A tyrosine in a loop of the Acinetobacter hemocin immunity protein lies against a strand of the starting minibinder, within a broad site of helices, strands and loops. All structures and binding effects described here are predicted, not measured.

Target: MTSNPKIGPHEEIELELMKVNQKKIALFDFFPEEFREPCDNGEINLIFSKIKSRLKDLEIDVYIFYIHNEKDNAYRLLELINKQLNITKINIDLEREIGHLLGYKEKDIDFYIDKIQKAK

Starting binder: QSLLERVIEAAIEAEFEEDGEQALPLPSPPPLPGLRPIWSKIVVTFGRDEESGLKRVVVNVITVAKDENDNLLAVIEEHDIIDGVRTVRTYVVN

Predicted starting complex, target first:
Amino acid sequence: MTSNPKIGPHEEIELELMKVNQKKIALFDFFPEEFREPCDNGEINLIFSKIKSRLKDLEIDVYIFYIHNEKDNAYRLLELINKQLNITKINIDLEREIGHLLGYKEKDIDFYIDKIQKAK
Amino acid sequence: QSLLERVIEAAIEAEFEEDGEQALPLPSPPPLPGLRPIWSKIVVTFGRDEESGLKRVVVNVITVAKDENDNLLAVIEEHDIIDGVRTVRTYVVN
Repeated sequence: MTSNPKIGPHEEIELELMKVNQKKIALFDFFPEEFREPCDNGEINLIFSKIKSRLKDLEIDVYIFYIHNEKDNAYRLLELINKQLNITKINIDLEREIGHLLGYKEKDIDFYIDKIQKAK
Repeated sequence: QSLLERVIEAAIEAEFEEDGEQALPLPSPPPLPGLRPIWSKIVVTFGRDEESGLKRVVVNVITVAKDENDNLLAVIEEHDIIDGVRTVRTYVVN
């Protein structure tokens, strides 16, 4: 088994990682069905919010799932997404902190940031 | 209606933003055969086409992924919208 857990691919891998405490917080724009039972039995907690974007008439559904003892970090993530959706220029420090909260490795975050800056 | 489609519609209708960038989460990256997606984002860029002077919006779906050899790459699905006319291309960046 590799020492580097995969982060980013959704539903099948994210829940598995959360069940073994290798991923603490997951973010979706919808409710993935496999999260229903863990949420119903209290194994995983949910924050749901509708956030207005700066784009006119665009509201984003934000589903943040977190394991026990991660409530403060989950609310921090919600705060950062609110900021992300209401600034007019990409903020690299913001993107990095979001990546850390979602459990991405520093080098994968660096690569992502390089690509969003070059896409303009 | 998908998040990408909603973003494109909102971006086309935005009238008061001359230049700017907006990043949005895309927690459910599109399937990419042969690749393992890590992270996806939507980046919206507002501006004007220099040749025509027409309003230009670029909506990029950026997916960071790994190939079979664990090499990092990005797959960019670019929606280039000039005066409401959309052209789409997809390309890979290492």

Every mutation is in the binder and is made on the best design so far, called the incumbent.

## Design 1: A14E and P25F

Problem: Binder loop residue A14 has no steady contact, and P25, in the first strand, only grazes target L27, Q84 and L85. What do A14E and P25F do together?

Solution: The modelled interface improves greatly, making this the incumbent. The pose shifts. E14 forms a salt bridge with target R54, packs on L55 and hydrogen-bonds to the K56 backbone. F25 lies against target S53, L55, L58, I60 and L85. Both charge pairing and hydrophobic burial plausibly help, but their shares cannot be separated.

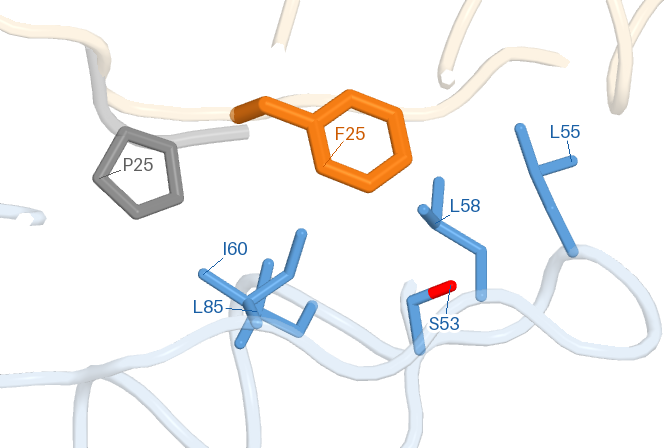
P25F beside target S53, L55, L58, I60 and L85, with the old binder laid onto the new pose, the old side chain gray, the new one orange and target residues blue. Each close-up shows one of several predicted models, with close polar atoms joined by dashes; the description keeps to bonds found in a majority of the models.

## Design 2: A23M

Problem: A23, in the binder's first strand, rests on target R54 and L55. How does the longer side chain of A23M fare?

Solution: It is predicted to bind more weakly. M23 has the same partners, but binder Q22 loses hydrogen bonds to target R54 and I90, and binder L24 leaves target I87. The extra bulk probably displaces the strand.

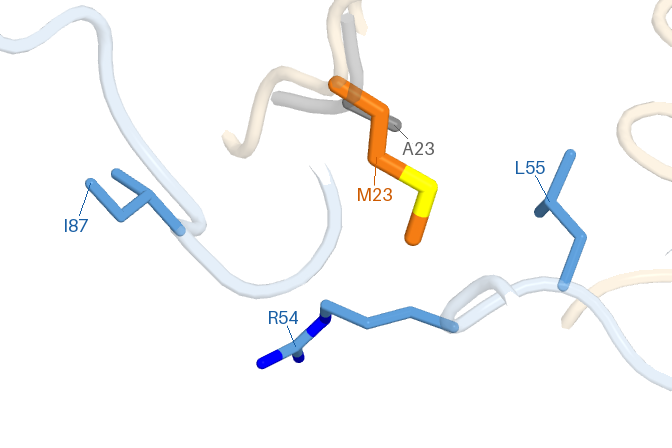
A23M with target R54, L55 and I87.

## Design 3: L72I

Problem: L72, in the binder's fourth strand, packs against target D108 and F111. Does moving its branch point with L72I matter?

Solution: The prediction is about level, and the incumbent stays. I72 meets the same residues, so either shape seems to serve.

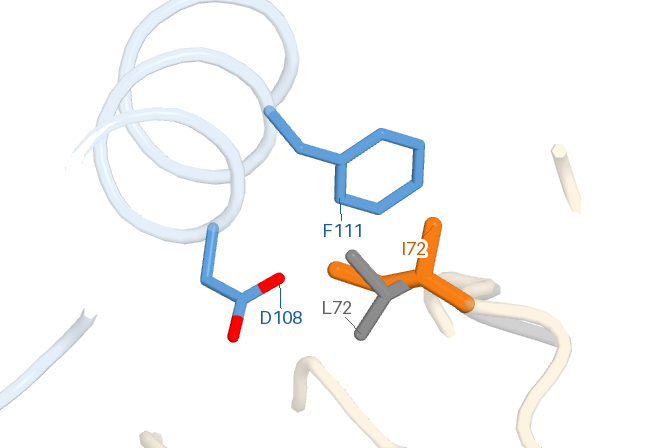
L72I with target D108 and F111.

## Design 4: F25L

Problem: Binder F25 covers target S53, L55, L58, I60 and L85. What happens when F25L removes the ring?

Solution: Predicted binding barely changes, so F25 remains. L25 reaches only target I60 and L85, suggesting that a smaller hydrophobic group suffices.

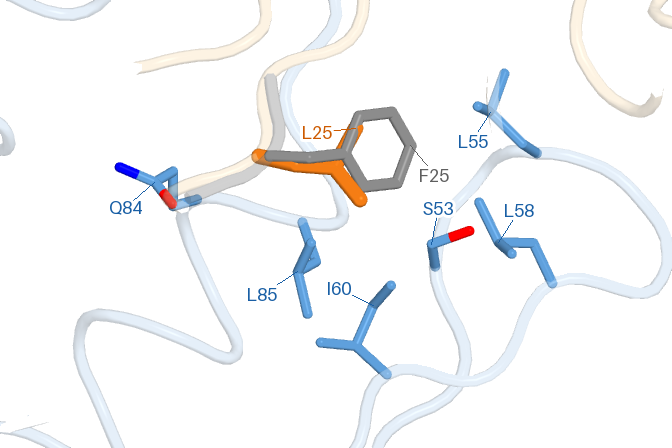
F25L with target S53, L55, L58, I60, Q84 and L85.

## Design 5: A11G and A23F

Problem: A11, in the binder's helix, brushes target L55, while A23 sits against target R54 and L55. What follows from A11G with A23F?

Solution: The modelled interface deteriorates. G11 still brushes target L55, but F23 gives up its position's packing and only skims Q84 and L85. The neighbouring contacts lost with methionine vanish again. Crowding is a likely cause, though glycine may also loosen the helix.

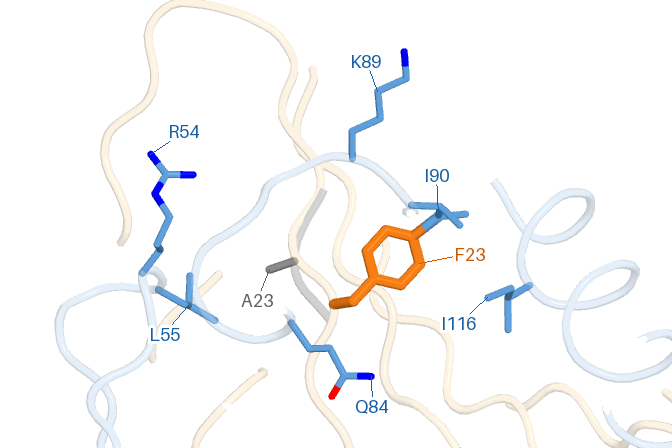
A23F with target R54, L55, Q84, K89, I90 and I116.

## Design 6: V93I

Problem: V93, in the binder's last strand, leans on target K115. What does the added carbon of V93I do?

Solution: The design ties with the incumbent in the prediction and is not kept. I93 also leans on target K115, apparently gaining nothing from its length.

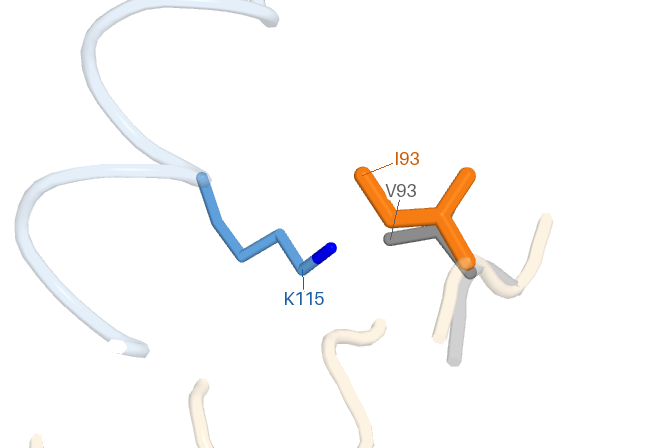
V93I with target K115.

## Design 7: F25I and S28E

Problem: Binder F25 lies on the target patch around L58 and I60. Binder loop residue S28 hydrogen-bonds to target D29 and packs on F30. How do F25I and S28E compare?

Solution: Predicted binding is similar, and neither is kept. I25 touches target L58 and I60. E28 retains target F30 and bonds to D29 through its own backbone, although the acidic side chains sit close together. Any repulsion appears small or offset.

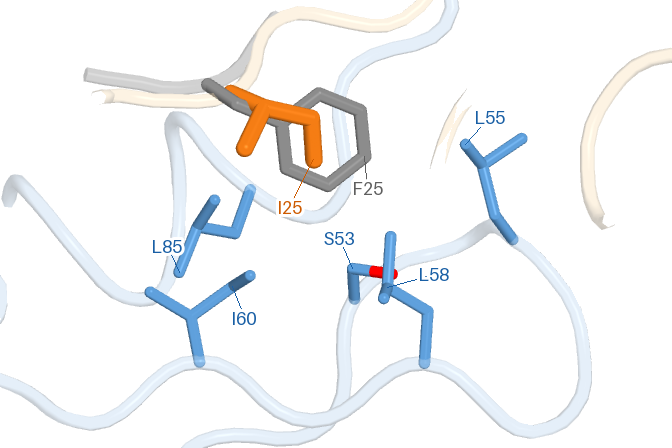
F25I with target S53, L55, L58, I60 and L85.

## Design 8: L26H

Problem: Binder loop residue L26 packs against target L27. What comes of the polar ring introduced by L26H?

Solution: It is predicted to bind more tightly and becomes the incumbent. H26 still touches target L27, while binder N94 loses a hydrogen bond to target K115. These contacts do not explain the gain.

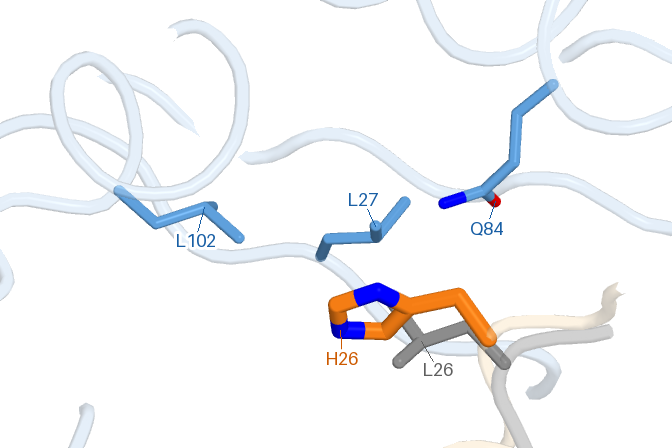
L26H with target L27, Q84 and L102.

## Design 9: L35I

Problem: L35, in a binder loop, lightly touches target I7 and G8. Does L35I make a difference?

Solution: The modelled interface is no better or worse, so leucine stays. I35 has no steady contact, suggesting that this side chain contributes little.

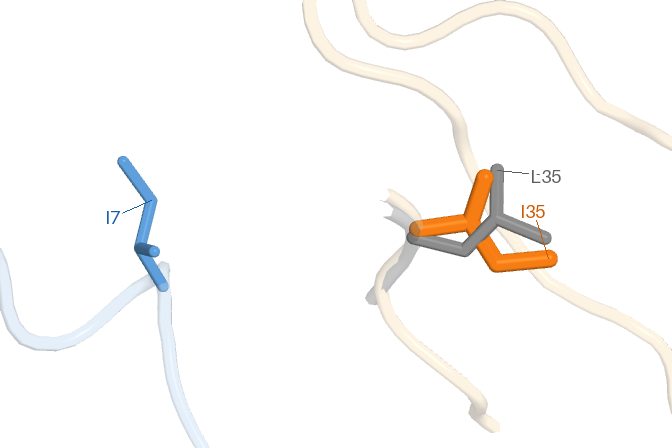
L35I with target I7.

## Design 10: A23W and T45R

Problem: Binder A23 contacts target R54 and L55, and T45, in the second strand, grazes target K120. What is the effect of A23W with T45R?

Solution: The pair comes out behind in the prediction. W23 keeps its partners, and R45 packs on target K120 and hydrogen-bonds to the I116 and A119 backbones. However, binder L24 again loses target I87, as with every enlargement at position 23. That points toward tryptophan's bulk without clearing arginine.

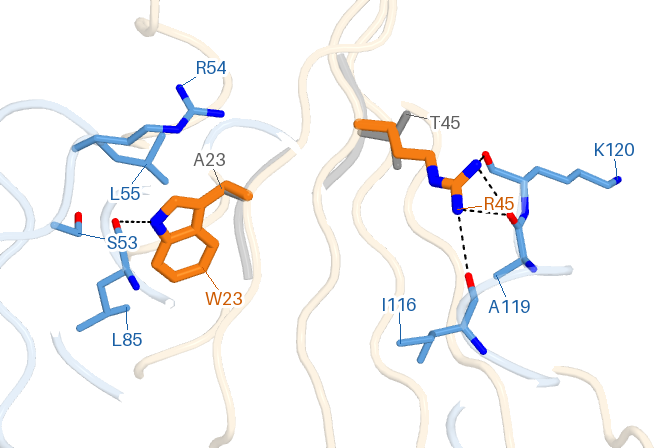
A23W and T45R with target S53, R54, L55, L85, I116, A119 and K120.

## Design 11: Q22A and V58Q

Problem: Q22, in the binder's first strand, hydrogen-bonds to target R54, T88 and I90 and packs on I90. V58, in the third strand, rests on target K120. What do Q22A and V58Q change?

Solution: Predicted binding holds steady, and the incumbent remains. A22 loses target I90 but keeps its backbone bonds to R54 and T88, while Q58 only skims target A119 and K120. The backbone probably does most of the work at position 22.

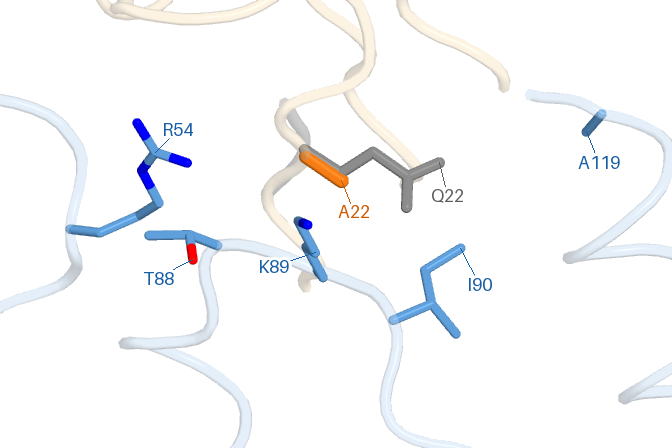
Q22A with target R54, T88, K89, I90 and A119.

## Design 12: P27R

Problem: Binder loop residue P27 makes only glancing contact with target D29. How does P27R, a positive charge near that acid, fare?

Solution: The prediction hardly moves, and proline stays. R27 remains marginal to target D29 and forms no salt bridge. Proximity alone does not ensure that opposite charges pair.

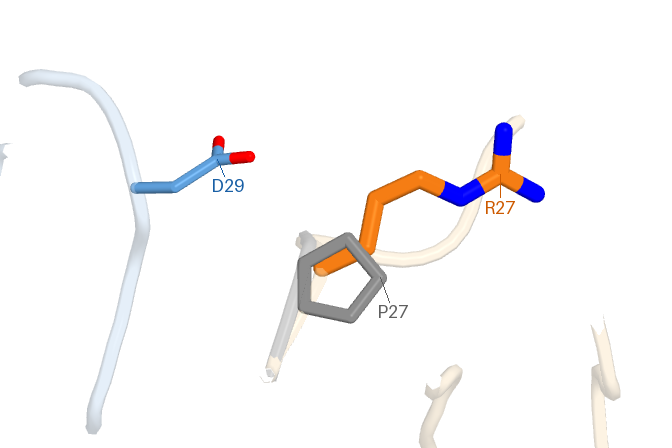
P27R with target D29.

## Design 13: W39R

Problem: W39, in the binder's second strand, packs against target Y104, D108, I109 and Y112. What does W39R do here?

Solution: The mutation is predicted to improve binding and is carried forward. R39 keeps both target tyrosines and reaches E95, forming a salt bridge and a hydrogen bond to its backbone. Binder K41 switches its hydrogen bond from target Y112 to Q84. A flexible, polar side chain may suit this partly charged surface better than a rigid ring.

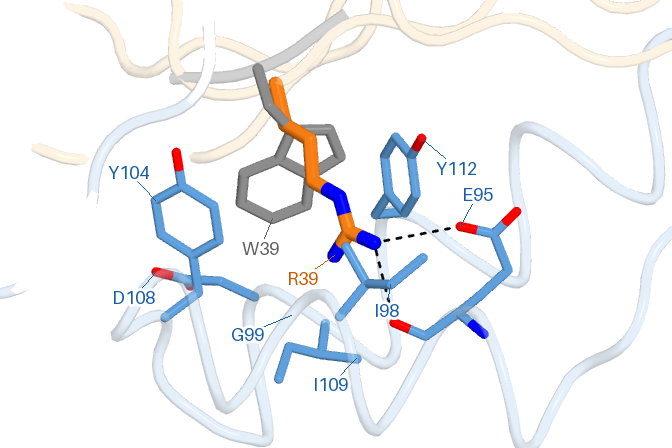
W39R with target E95, I98, G99, Y104, D108, I109 and Y112.

## Design 14: G34P

Problem: G34, in a binder loop, just reaches target I7. What happens when G34P restricts its backbone?

Solution: Modelled binding is essentially unchanged, so glycine is retained. P34 has no lasting contact, and this peripheral position seems indifferent to the stiffening.

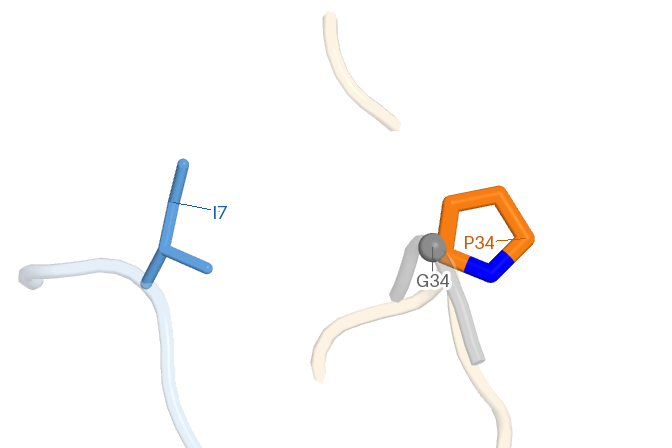
G34P with target I7.

## Design 15: R39Y and N60Y

Problem: Binder R39 bonds to target E95 and packs on Y104 and Y112. N60, in the third strand, touches target A119. How do R39Y and N60Y fare together?

Solution: The design is predicted to bind worse. Y39 keeps the target tyrosines but loses E95, while Y60 stays on target A119. Binder E21 also loses its packing on target R54 and T88. Restoring a ring at position 39 may be unfavorable, but either mutation could be responsible.

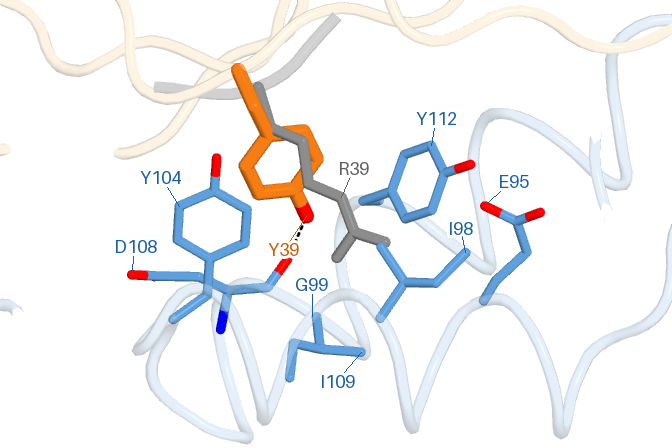
R39Y with target E95, I98, G99, Y104, D108, I109 and Y112.

## Design 16: R39Q

Problem: Binder R39 pairs with target E95 while lying against Y104 and Y112. What happens when R39Q removes its charge?

Solution: The two are about even in the prediction, and arginine stays. Q39 packs on both target tyrosines without bonding to E95. The salt bridge therefore seems dispensable, and being polar and flexible may matter more than being charged.

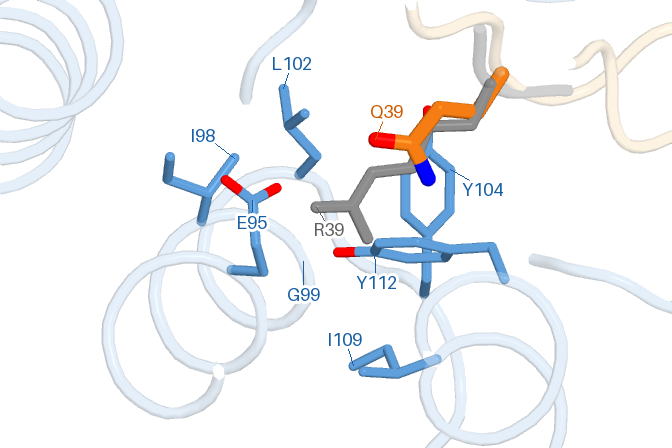
R39Q with target E95, I98, G99, L102, Y104, I109 and Y112.

## The final design

Design 13 is the overall best, carrying A14E, P25F, L26H and W39R. Its interface is confidently modelled, and it is predicted to bind far better than the starting binder.

Final binder: QSLLERVIEAAIEEEFEEDGEQALFHPSPPPLPGLRPIRSKIVVTFGRDEESGLKRVVVNVITVAKDENDNLLAVIEEHDIIDGVRTVRTYVVN

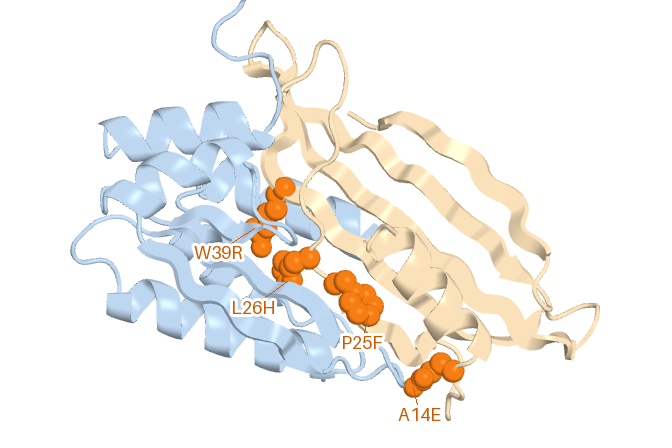
The final complex, with the target pale blue, the binder pale orange and side chains that differ from the start as orange spheres.

## What the target wants

The predictions favor a hydrophobic side chain at binder position 25, against the target patch of L55, L58, I60 and L85. Phenylalanine covers it most widely, but leucine does about as well. Glutamate at binder position 14 accompanies the large gain and, in the final model, contacts target L55 and the K56 backbone, while binder E21 pairs with target R54.

Along the binder's first strand, the models favor backbone bonds from position 22 to target R54 and T88, and a small alanine at 23. Just beyond, histidine at 26 is preferred to leucine, and in the final model it packs on target L27 and I81 and hydrogen-bonds to Q84.

Against target Y104 and Y112, the predictions favor arginine or glutamine at binder position 39. The main things to avoid are bulk at 23 and, less certainly, aromatic rings at 39. The substitutions tried at binder positions 27, 34, 35, 72 and 93 offer no predicted benefit.